# Mutating a nanobody against a TetR family regulator

The target is a TetR family transcriptional regulator C-terminal domain-containing protein from Actinomycetes.

Target sequence: MLGEGPCQGLPDGRVRGQDPIGHVQAARHYAERYRNLRQFYEAVFSALAERGELTSPIEPAALATMTIALINGLQQQWLFDRDSVNVEGAIRTFLLSIIPGLAA

Starting nanobody, numbered sequentially along the chain: QVKLEESGGGLVQAGGSLRLSCAASGRIDLGVVAGWFRQTPGKERELVAAILSDGGVPHYADSVKGRFTISRDNAKSTVYLQMNSLKPEDTAVYYCAAAPFGSALAYWGPGTQVTVSS

Co-folded model of the target and the binder:
């Protein structure tokens, strides 16, 4: 589970202070992490749009949400068919289609 | 495991400069986006600067434009934040973050304190 991977960069235990309500704290921590990831992608898309280097007319905030949704959806498919889904390749292809300069 | 670790924080007088570094170790992946967030007590983290891999297209928060410069060295898997003309308002814990391809979650460093005295 790439979005939920137990060993892969999760801030394990750092933000969990209350074990009896860990499920509520975990949901809050996931929401916070997705917001930060959206901020990353939105910042990049905004900068590219300002420089005329983005080939998509979609607003940067919407592109960021769409990119995260694409990542999550590909990871879900990969969980059920690991040999047929290339998550990184698909995301790279998508990003290259809207950021031609990334190929450099 | 990928680990991010910041360095270069400290105490500096207003108008001074600091350079933060963030190195990735283990299975390296600074990925698509690497950047810096900061957090002051009582506030949520805010994005300071972000930079795309290989594309070199930096983004800055309005409050730091013209004063801060983000860069990355892919050979060293390191991202830098050069902070010039520092103000007391820049006082915060600065966090390095990276969002690799194929992951919906960002990796975070433990943070480094920057304190700007007037």
């Amino acid at each position: 589970m790439l979005g939920e991977g137990p060993c892969q960069g999760l801030p394990d235990g750092r933000v969990r202070g209350q074990d009896p309500i860990g499920h509520v704290q975990a949901a809050r921590h996931y929401a916070e992490r997705y917001r930060n990831l959206r901020q990353f992608y939105e910042a990049v898309f905004s900068a590219l749009a300002e420089r005329g280097e983005l080939t998509s007319p979609i607003e940067p905030a919407a592109l960021a949400t769409m990119t995260i949704a694409l990542i999550n959806g590909l990871q879900q498919q990969w969980l059920f068919d690991r040999d047929s889904v290339n998550v990184e390749g698909a995301i790279r292809t998508f990003l290259l289609s809207i950021i031609p300069g990334l190929a450099a | 495991q990928v680990k991010l670790e910041e360095s270069g924080g400290g105490l500096v007088q207003a108008g001074g400069s600091l350079r933060l570094s963030c190195a990735a170790s283990g299975r390296i992946d600074l990925g698509v986006v690497a950047g810096w967030f900061r957090q002051t007590p009582g506030k949520e983290r805010e994005l300071v600067a972000a930079i795309l891999s290989d594309g070199g297209v930096p983004h800055y928060a309005d409050s730091v434009k013209g004063r801060f410069t983000i860069s990355r060295d892919n050979a060293k898997s390191t991202v830098y934040l050069q902070m010039n003309s520092l103000k007391p308002e820049d006082t915060a814990v600065y966090y390095c973050a990276a969002a690799p391809f194929g992951s919906a979650l960002a990796y975070w460093g433990p943070g480094t304190q920057v304190t700007v005295s007037s």

All structures and binding outcomes here are computed predictions, not measurements.

## 1. Y107H

The binder's Tyr107, in CDR3, has no consistent contact with the target. With Y107H, the binder is expected to bind about as tightly. Histidine finds no lasting partner either, which probably explains the indifference. The starting sequence remains the working design.

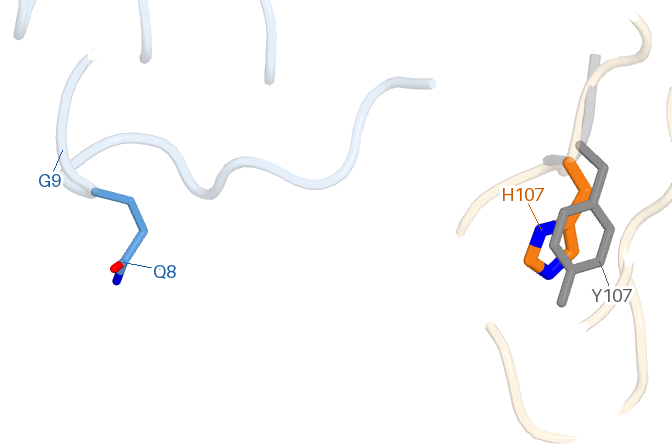
Y107H near target Gln8 and Gly9, with the old side chain gray, the new one orange and target residues blue. Each close-up shows one of several predicted models, with close polar atoms joined by dashes; a bond that most other predictions lack is treated as absent in the text.

## 2. F101L

Phe101 in CDR3 rests against the target's Ile91, Arg92 and Leu95. F101L probably makes little difference to binding. Leucine keeps Arg92 and trades the other contacts for Glu88, so an aromatic ring seems optional here. Phe101 stays.

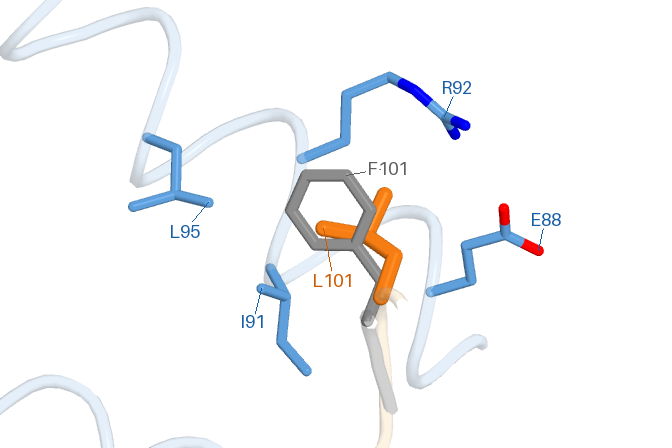
F101L with target Glu88, Ile91, Arg92 and Leu95.

## 3. H59D

His59 in CDR2 lies against the target's Ala43 and hydrogen-bonds to its backbone. If the binder takes on H59D, its engagement will likely be impaired. The mutant has no reliably predicted binding position, so any reason is tentative, but a short, negatively charged side chain may cover Ala43 poorly. His59 stays.

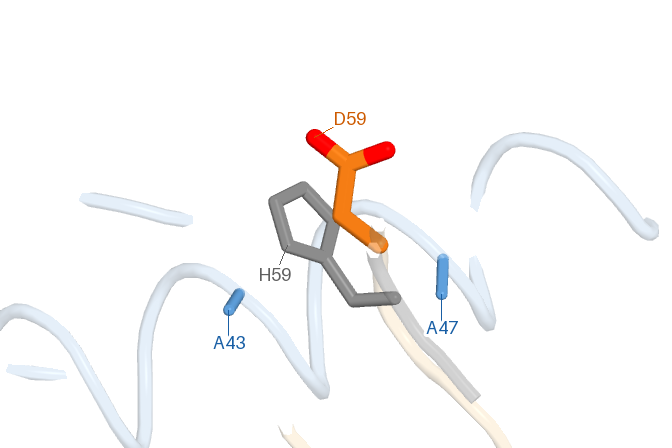
H59D laid onto the working design's pose, beside target Ala43 and Ala47.

## 4. A106M

Ala106 in CDR3 only grazes the target's Phe40. The A106M change increases the binder's predicted affinity. Methionine reaches Asn36, Leu37 and Phe40 on the target helix, although the binder's Phe101 loses touch with Leu95. The long, flexible, nonpolar side chain probably fills space that alanine leaves empty. This mutant becomes the working design.

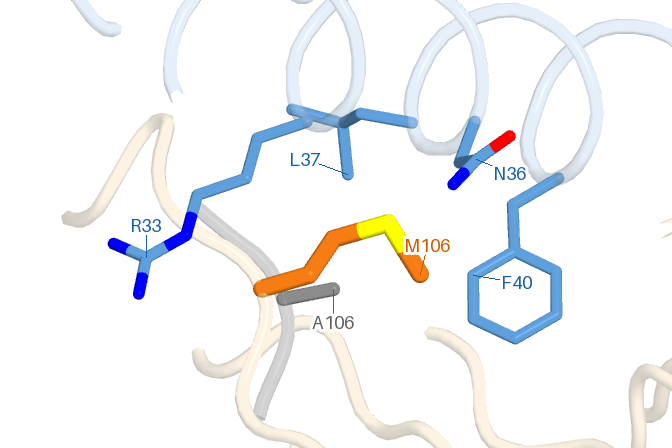
A106M with target Arg33, Asn36, Leu37 and Phe40.

## 5. D54P

Asp54 in CDR2 touches the target's Leu102. The binding outlook for D54P is likely neutral. Proline keeps that contact, suggesting that the loop needs neither the negative charge nor much backbone freedom here. The mutation is not kept.

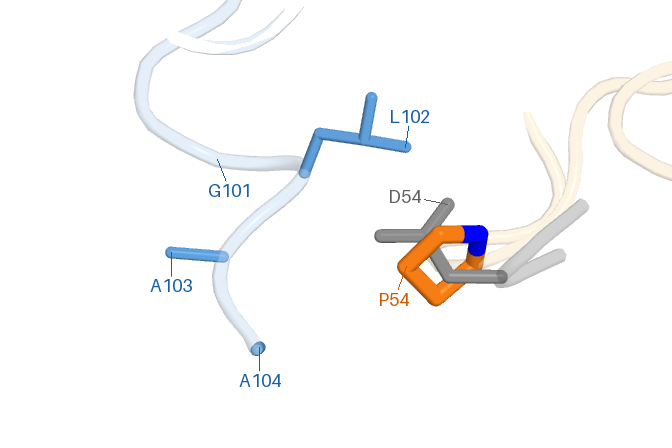
D54P beside the target stretch from Gly101 to Ala104.

## 6. H59R+M106L

His59 holds the target's Ala43, while Met106 covers Asn36, Leu37 and Phe40. With H59R+M106L, the binder is expected to bind less tightly.

Arg59 touches Ala43 and Ala47 and forms a salt bridge with the target's Glu50, but lacks the backbone hydrogen bond. Leu106 keeps methionine's partners. Elsewhere, the binder's Phe101 regains Leu95, while its Val33 loses Tyr41 and its Ala97 loses Phe40. Poorer seating on those aromatic residues may outweigh the salt bridge, though neither mutation can be singled out. Both are dropped.

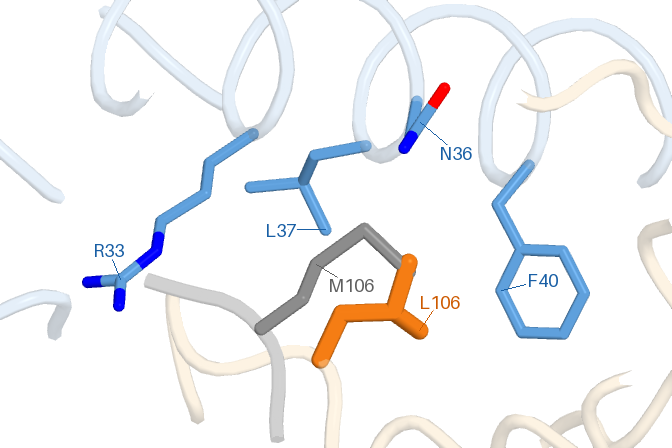
M106L with target Arg33, Asn36, Leu37 and Phe40.

## 7. G35W

Gly35 in CDR1 makes only glancing contact with the target's Phe40. G35W probably impairs binding severely, and no dependable arrangement of the complex emerges. Glycine may be leaving room for the Phe40 ring, which a bulky tryptophan would take away. Gly35 stays.

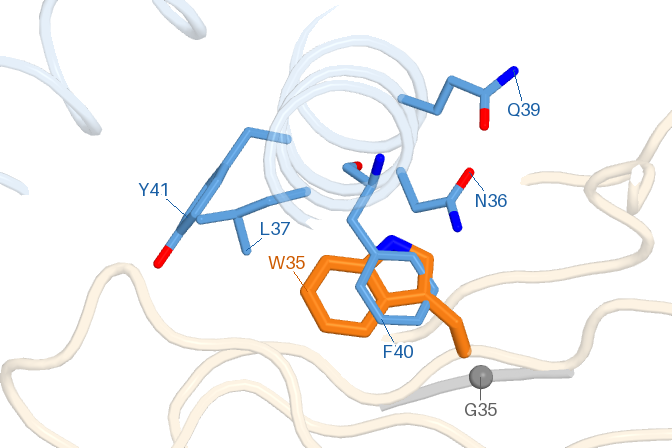
G35W laid onto the working design's pose, with target Asn36, Leu37, Gln39, Phe40 and Tyr41.

## 8. A50G+A99K

Ala50 in CDR2 and Ala99 in CDR3 both sit against the target's Phe40. If the binder takes on A50G+A99K, its engagement will likely be greatly impaired. The mutant cannot be placed on the target with confidence. Glycine removes a methyl group and lysine brings a long, charged chain into a nonpolar site, so either or both could be responsible. Neither is kept.

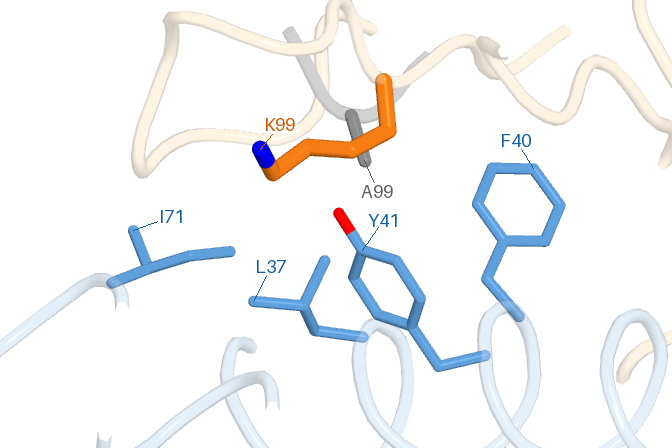
A99K with target Leu37, Phe40, Tyr41 and Ile71.

## 9. A50F

This mutant changes only Ala50, whose methyl group meets the target's Phe40. The A50F change decreases the binder's predicted affinity. The new ring contacts Ala43, Val44 and Ala47 instead, and the binder shifts: its Val33 leaves Tyr41, and its Val57 leaves Ala47 and Leu48. Phenylalanine seems too large to fit without displacing its neighbors. Ala50 stays.

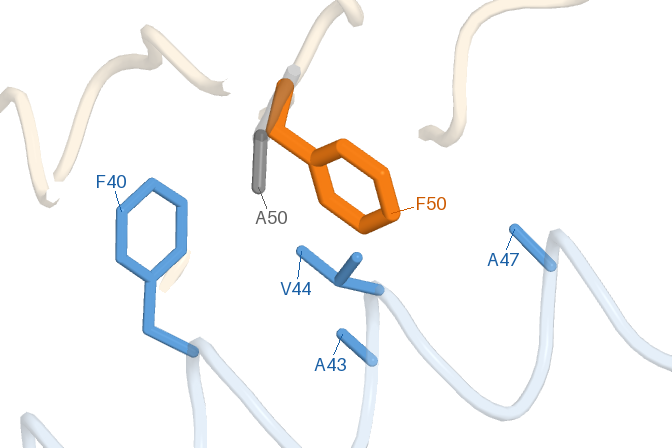
A50F with target Phe40, Ala43, Val44 and Ala47.

## 10. L52M

In the working design, Leu52 of CDR2 meets a hydrophobic patch formed by the target's Val44, Leu48 and Leu102. The outlook for L52M is likely neutral for binding. Methionine gives up Leu48 but keeps Val44 and Leu102, apparently enough for a side chain of similar size and character. Leu52 stays.

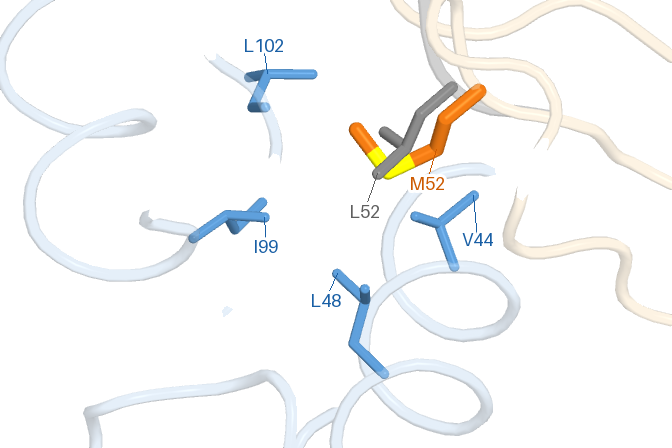
L52M with target Val44, Leu48, Ile99 and Leu102.

## 11. V32I+A97M

Val32 in CDR1 touches the target's Tyr41, and Ala97 in CDR3 touches Phe40. With V32I+A97M, the binder is expected to bind less tightly.

Met97 still meets Phe40, and the binder's Phe101 regains Leu95, but Ile32 has no stable partner and the adjacent Val33 also loses Tyr41. The extra bulk may push CDR1 off the tyrosine, though which mutation does so is unclear. Both are dropped.

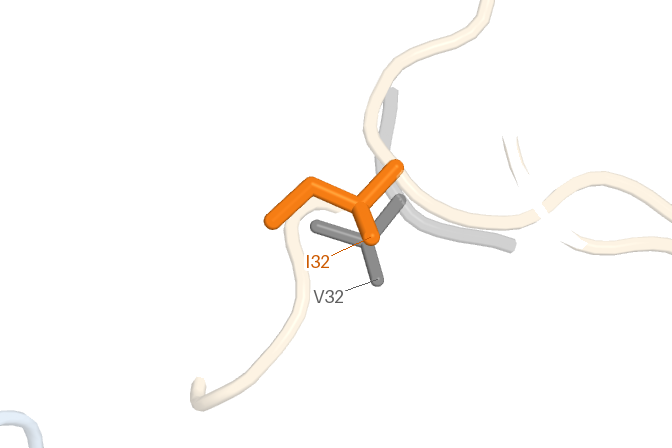
V32I with the old binder laid onto the new pose, and no target residue close enough to draw.

## 12. L52I

Here the binder's Leu52, against target Val44, Leu48 and Leu102, is swapped for its isomer. L52I probably leaves binding about the same. Isoleucine retains Val44 and Leu48 and loses Leu102. Together with L52M, this suggests that the patch accepts medium-sized nonpolar side chains of varying shape. Leu52 stays.

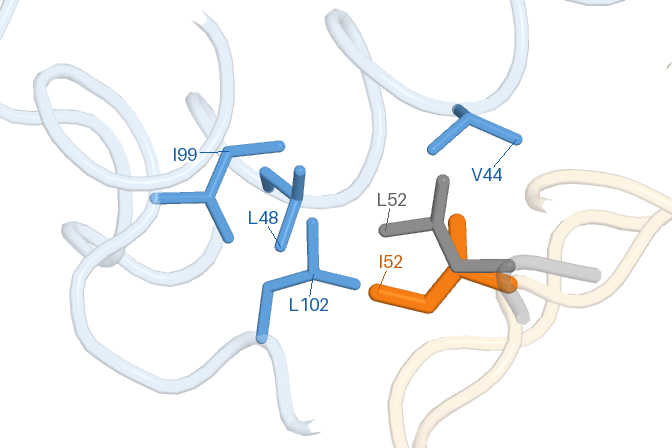
L52I with target Val44, Leu48, Ile99 and Leu102.

## 13. G35S

The binder's Gly35 lies at the very edge of contact with the target's Phe40. If the binder takes on G35S, its engagement will likely be preserved.

Serine meets Phe40 and the binder repositions. Its framework residues gain contacts: Phe37 touches Gln39, while Leu47 touches Ala43 and makes a backbone hydrogen bond to Gln39. In exchange, the binder's Leu47 and Ala50 leave Phe40, and its Val33 leaves Tyr41. The interface seems able to adjust to a small addition here, unlike tryptophan, but with no net gain. Gly35 stays.

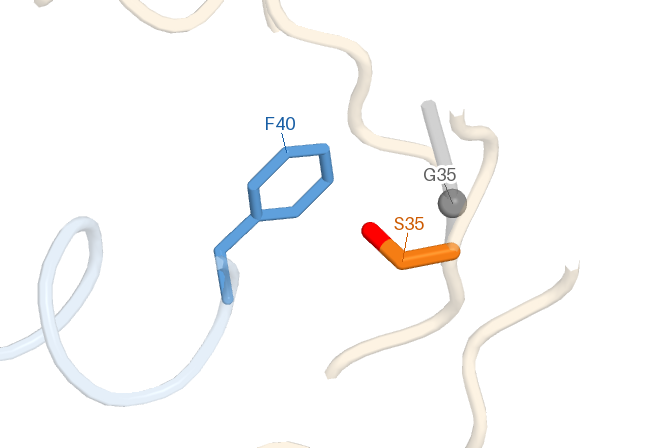
G35S beside target Phe40.

## 14. H59Y

The binder's His59 offers the target's Ala43 both a ring and a hydrogen bond. The H59Y change leaves predicted affinity essentially unaltered. Tyrosine keeps the contact without the bond. Given the losses with aspartate and the arginine-containing pair, an uncharged ring may matter more than the hydrogen bond does. His59 stays.

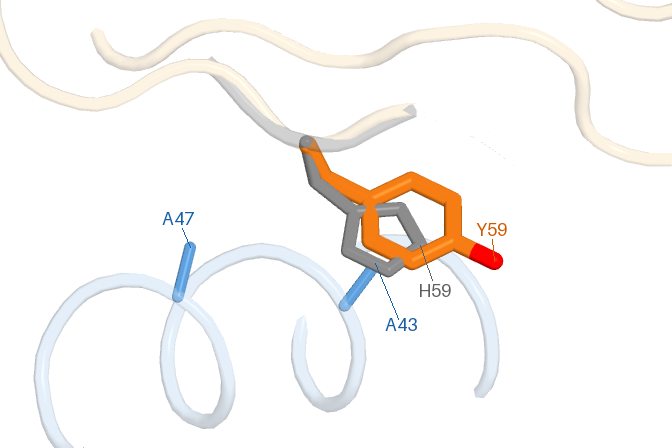
H59Y with target Ala43 and Ala47.

## 15. V32S+L52F

Val32 leans on the target's Tyr41, and Leu52 on Val44, Leu48 and Leu102. The binding outlook for V32S+L52F is likely negative. Ser32 hydrogen-bonds to Tyr41, while Phe52 keeps Val44 and Leu48 and exchanges Leu102 for Ile99. The hydrogen bond may be a poor substitute for nonpolar contact, or the ring may be too bulky; this pair cannot tell us which. Neither is kept.

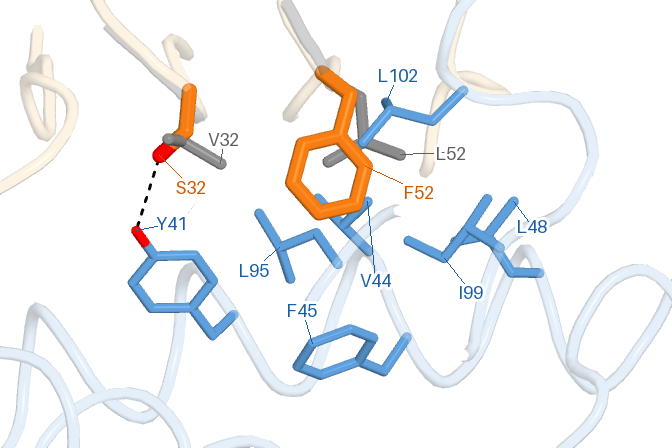
L52F and V32S with target residues including Tyr41, Val44, Leu48, Ile99 and Leu102.

## 16. D54R+V57A

Both positions are in CDR2, where Asp54 touches the target's Leu102 and Val57 touches Ala47, Leu48 and Arg51. With D54R+V57A, the binder is expected to bind more tightly.

Both new residues keep the old partners, and the binder's Phe101 recovers Leu95. That recovery also occurs in mutants that fare worse, so the contacts do not explain the gain. The charge reversal or the smaller side chain could help, but neither is isolated. The pair joins A106M in the working design.

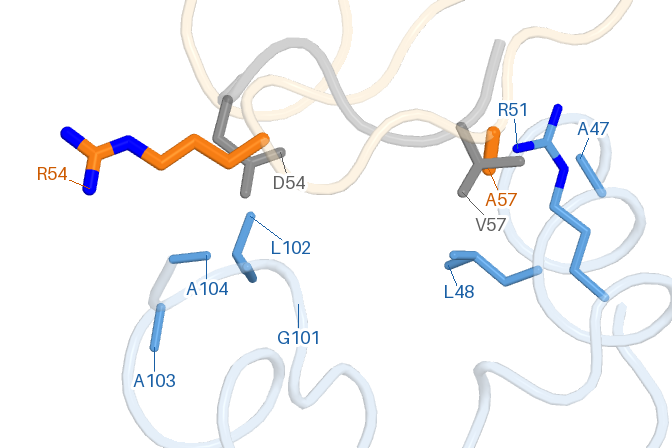
V57A and D54R with target residues including Ala47, Leu48, Arg51 and Leu102.

## 17. I51M

Ile51 in CDR2 just brushes the target's Val44. I51M probably has no appreciable effect on binding. Methionine is equally marginal, suggesting that this side chain does little at the interface. A backbone hydrogen bond appears between the binder's Ala57 and the target's Glu53, without evident benefit. Ile51 stays.

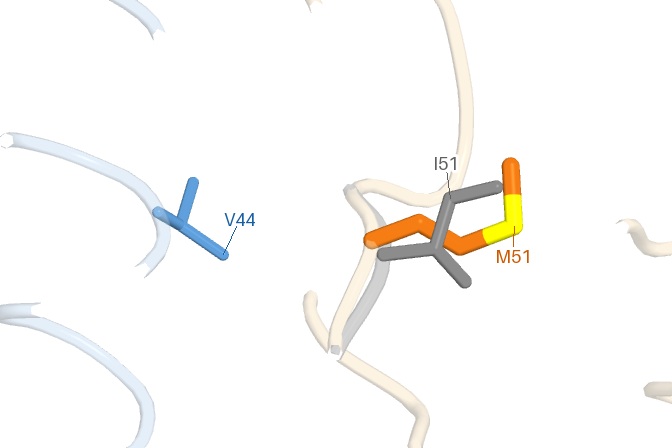
I51M beside target Val44.

## 18. A57S

The binder's Ala57 sits against the target's Ala47, Leu48 and Arg51. If the binder takes on A57S, its engagement will likely be maintained. Serine hydrogen-bonds to Arg51 and Glu53, with a backbone bond to Glu53 as well, but loses Ala47 and Leu48. The polar gains and nonpolar losses may roughly cancel. Ala57 stays.

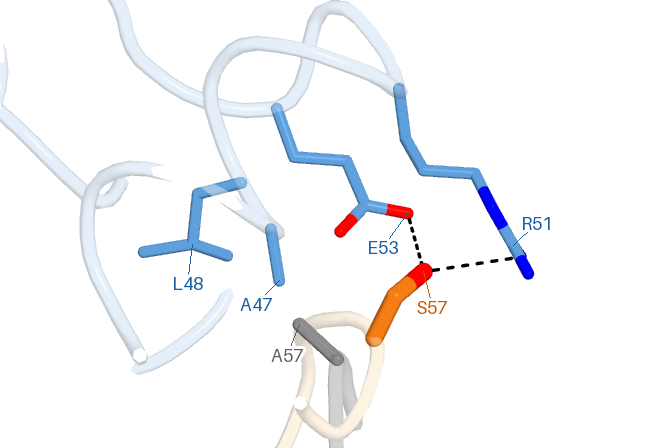
A57S with target Ala47, Leu48, Arg51 and Glu53.

## 19. P58Q

Pro58 in CDR2 only skims the target's Ala47 and Arg51. The P58Q change increases the binder's predicted affinity.

Glutamine itself merely grazes Ala47, so the effect looks indirect. The binder's Gly55 gains a backbone hydrogen bond to Arg51 and its Ala104 reaches Tyr34, while its Ala57 loses Ala47. Removing proline's backbone constraint may let CDR2 settle differently. The mutation is kept.

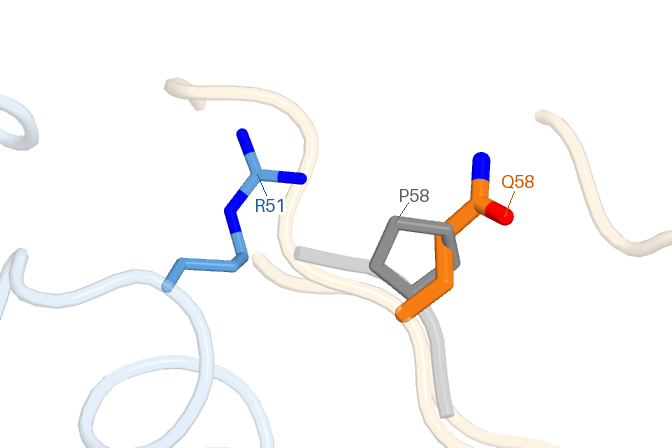
P58Q beside target Arg51.

## What this target wants from a binder

The best design carries D54R+V57A+P58Q+A106M. It is predicted to bind far better than the start, with moderate confidence in the modelled interface.

Final sequence: QVKLEESGGGLVQAGGSLRLSCAASGRIDLGVVAGWFRQTPGKERELVAAILSRGGAQHYADSVKGRFTISRDNAKSTVYLQMNSLKPEDTAVYYCAAAPFGSALMYWGPGTQVTVSS

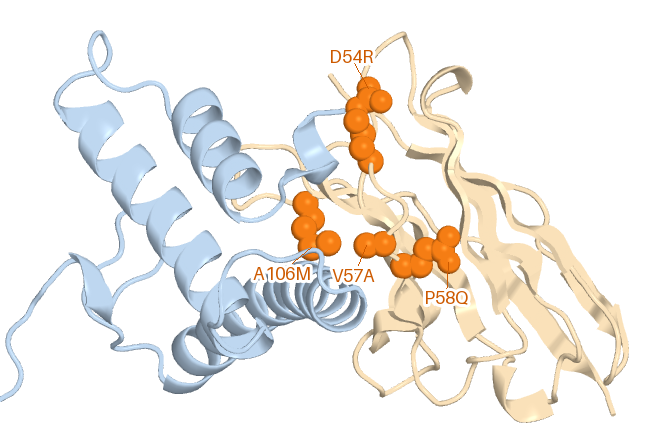
The whole final complex, with the target pale blue, the binder pale orange and side chains that differ from the start as orange spheres.

The predictions favor a close, largely nonpolar fit around the target's Phe40, provided by the binder's Val33, Phe37, Leu47, Ala50, Ala97, Ala99 and Met106. Position 106 benefits from methionine's reach, whereas 35 and 50 do best staying small. The binder's Val32 and Val33 cover the target's Tyr41, and its Glu44 forms a salt bridge with Arg35.

In CDR2, the models favor a medium-sized nonpolar residue at 52 for the target's Val44, Leu48 and Leu102, and histidine or tyrosine at 59 for Ala43. They also prefer Arg54 and Ala57 as a pair, and glutamine over proline at 58. In CDR3, either phenylalanine or leucine serves at 101, against the target helix around Arg92.

The predictions argue against bulky rings at binder positions 35 and 50, aspartate at 59, and combining glycine at 50 with lysine at 99. They also caution against counting on a new hydrogen bond or salt bridge when it comes at the cost of nonpolar contact.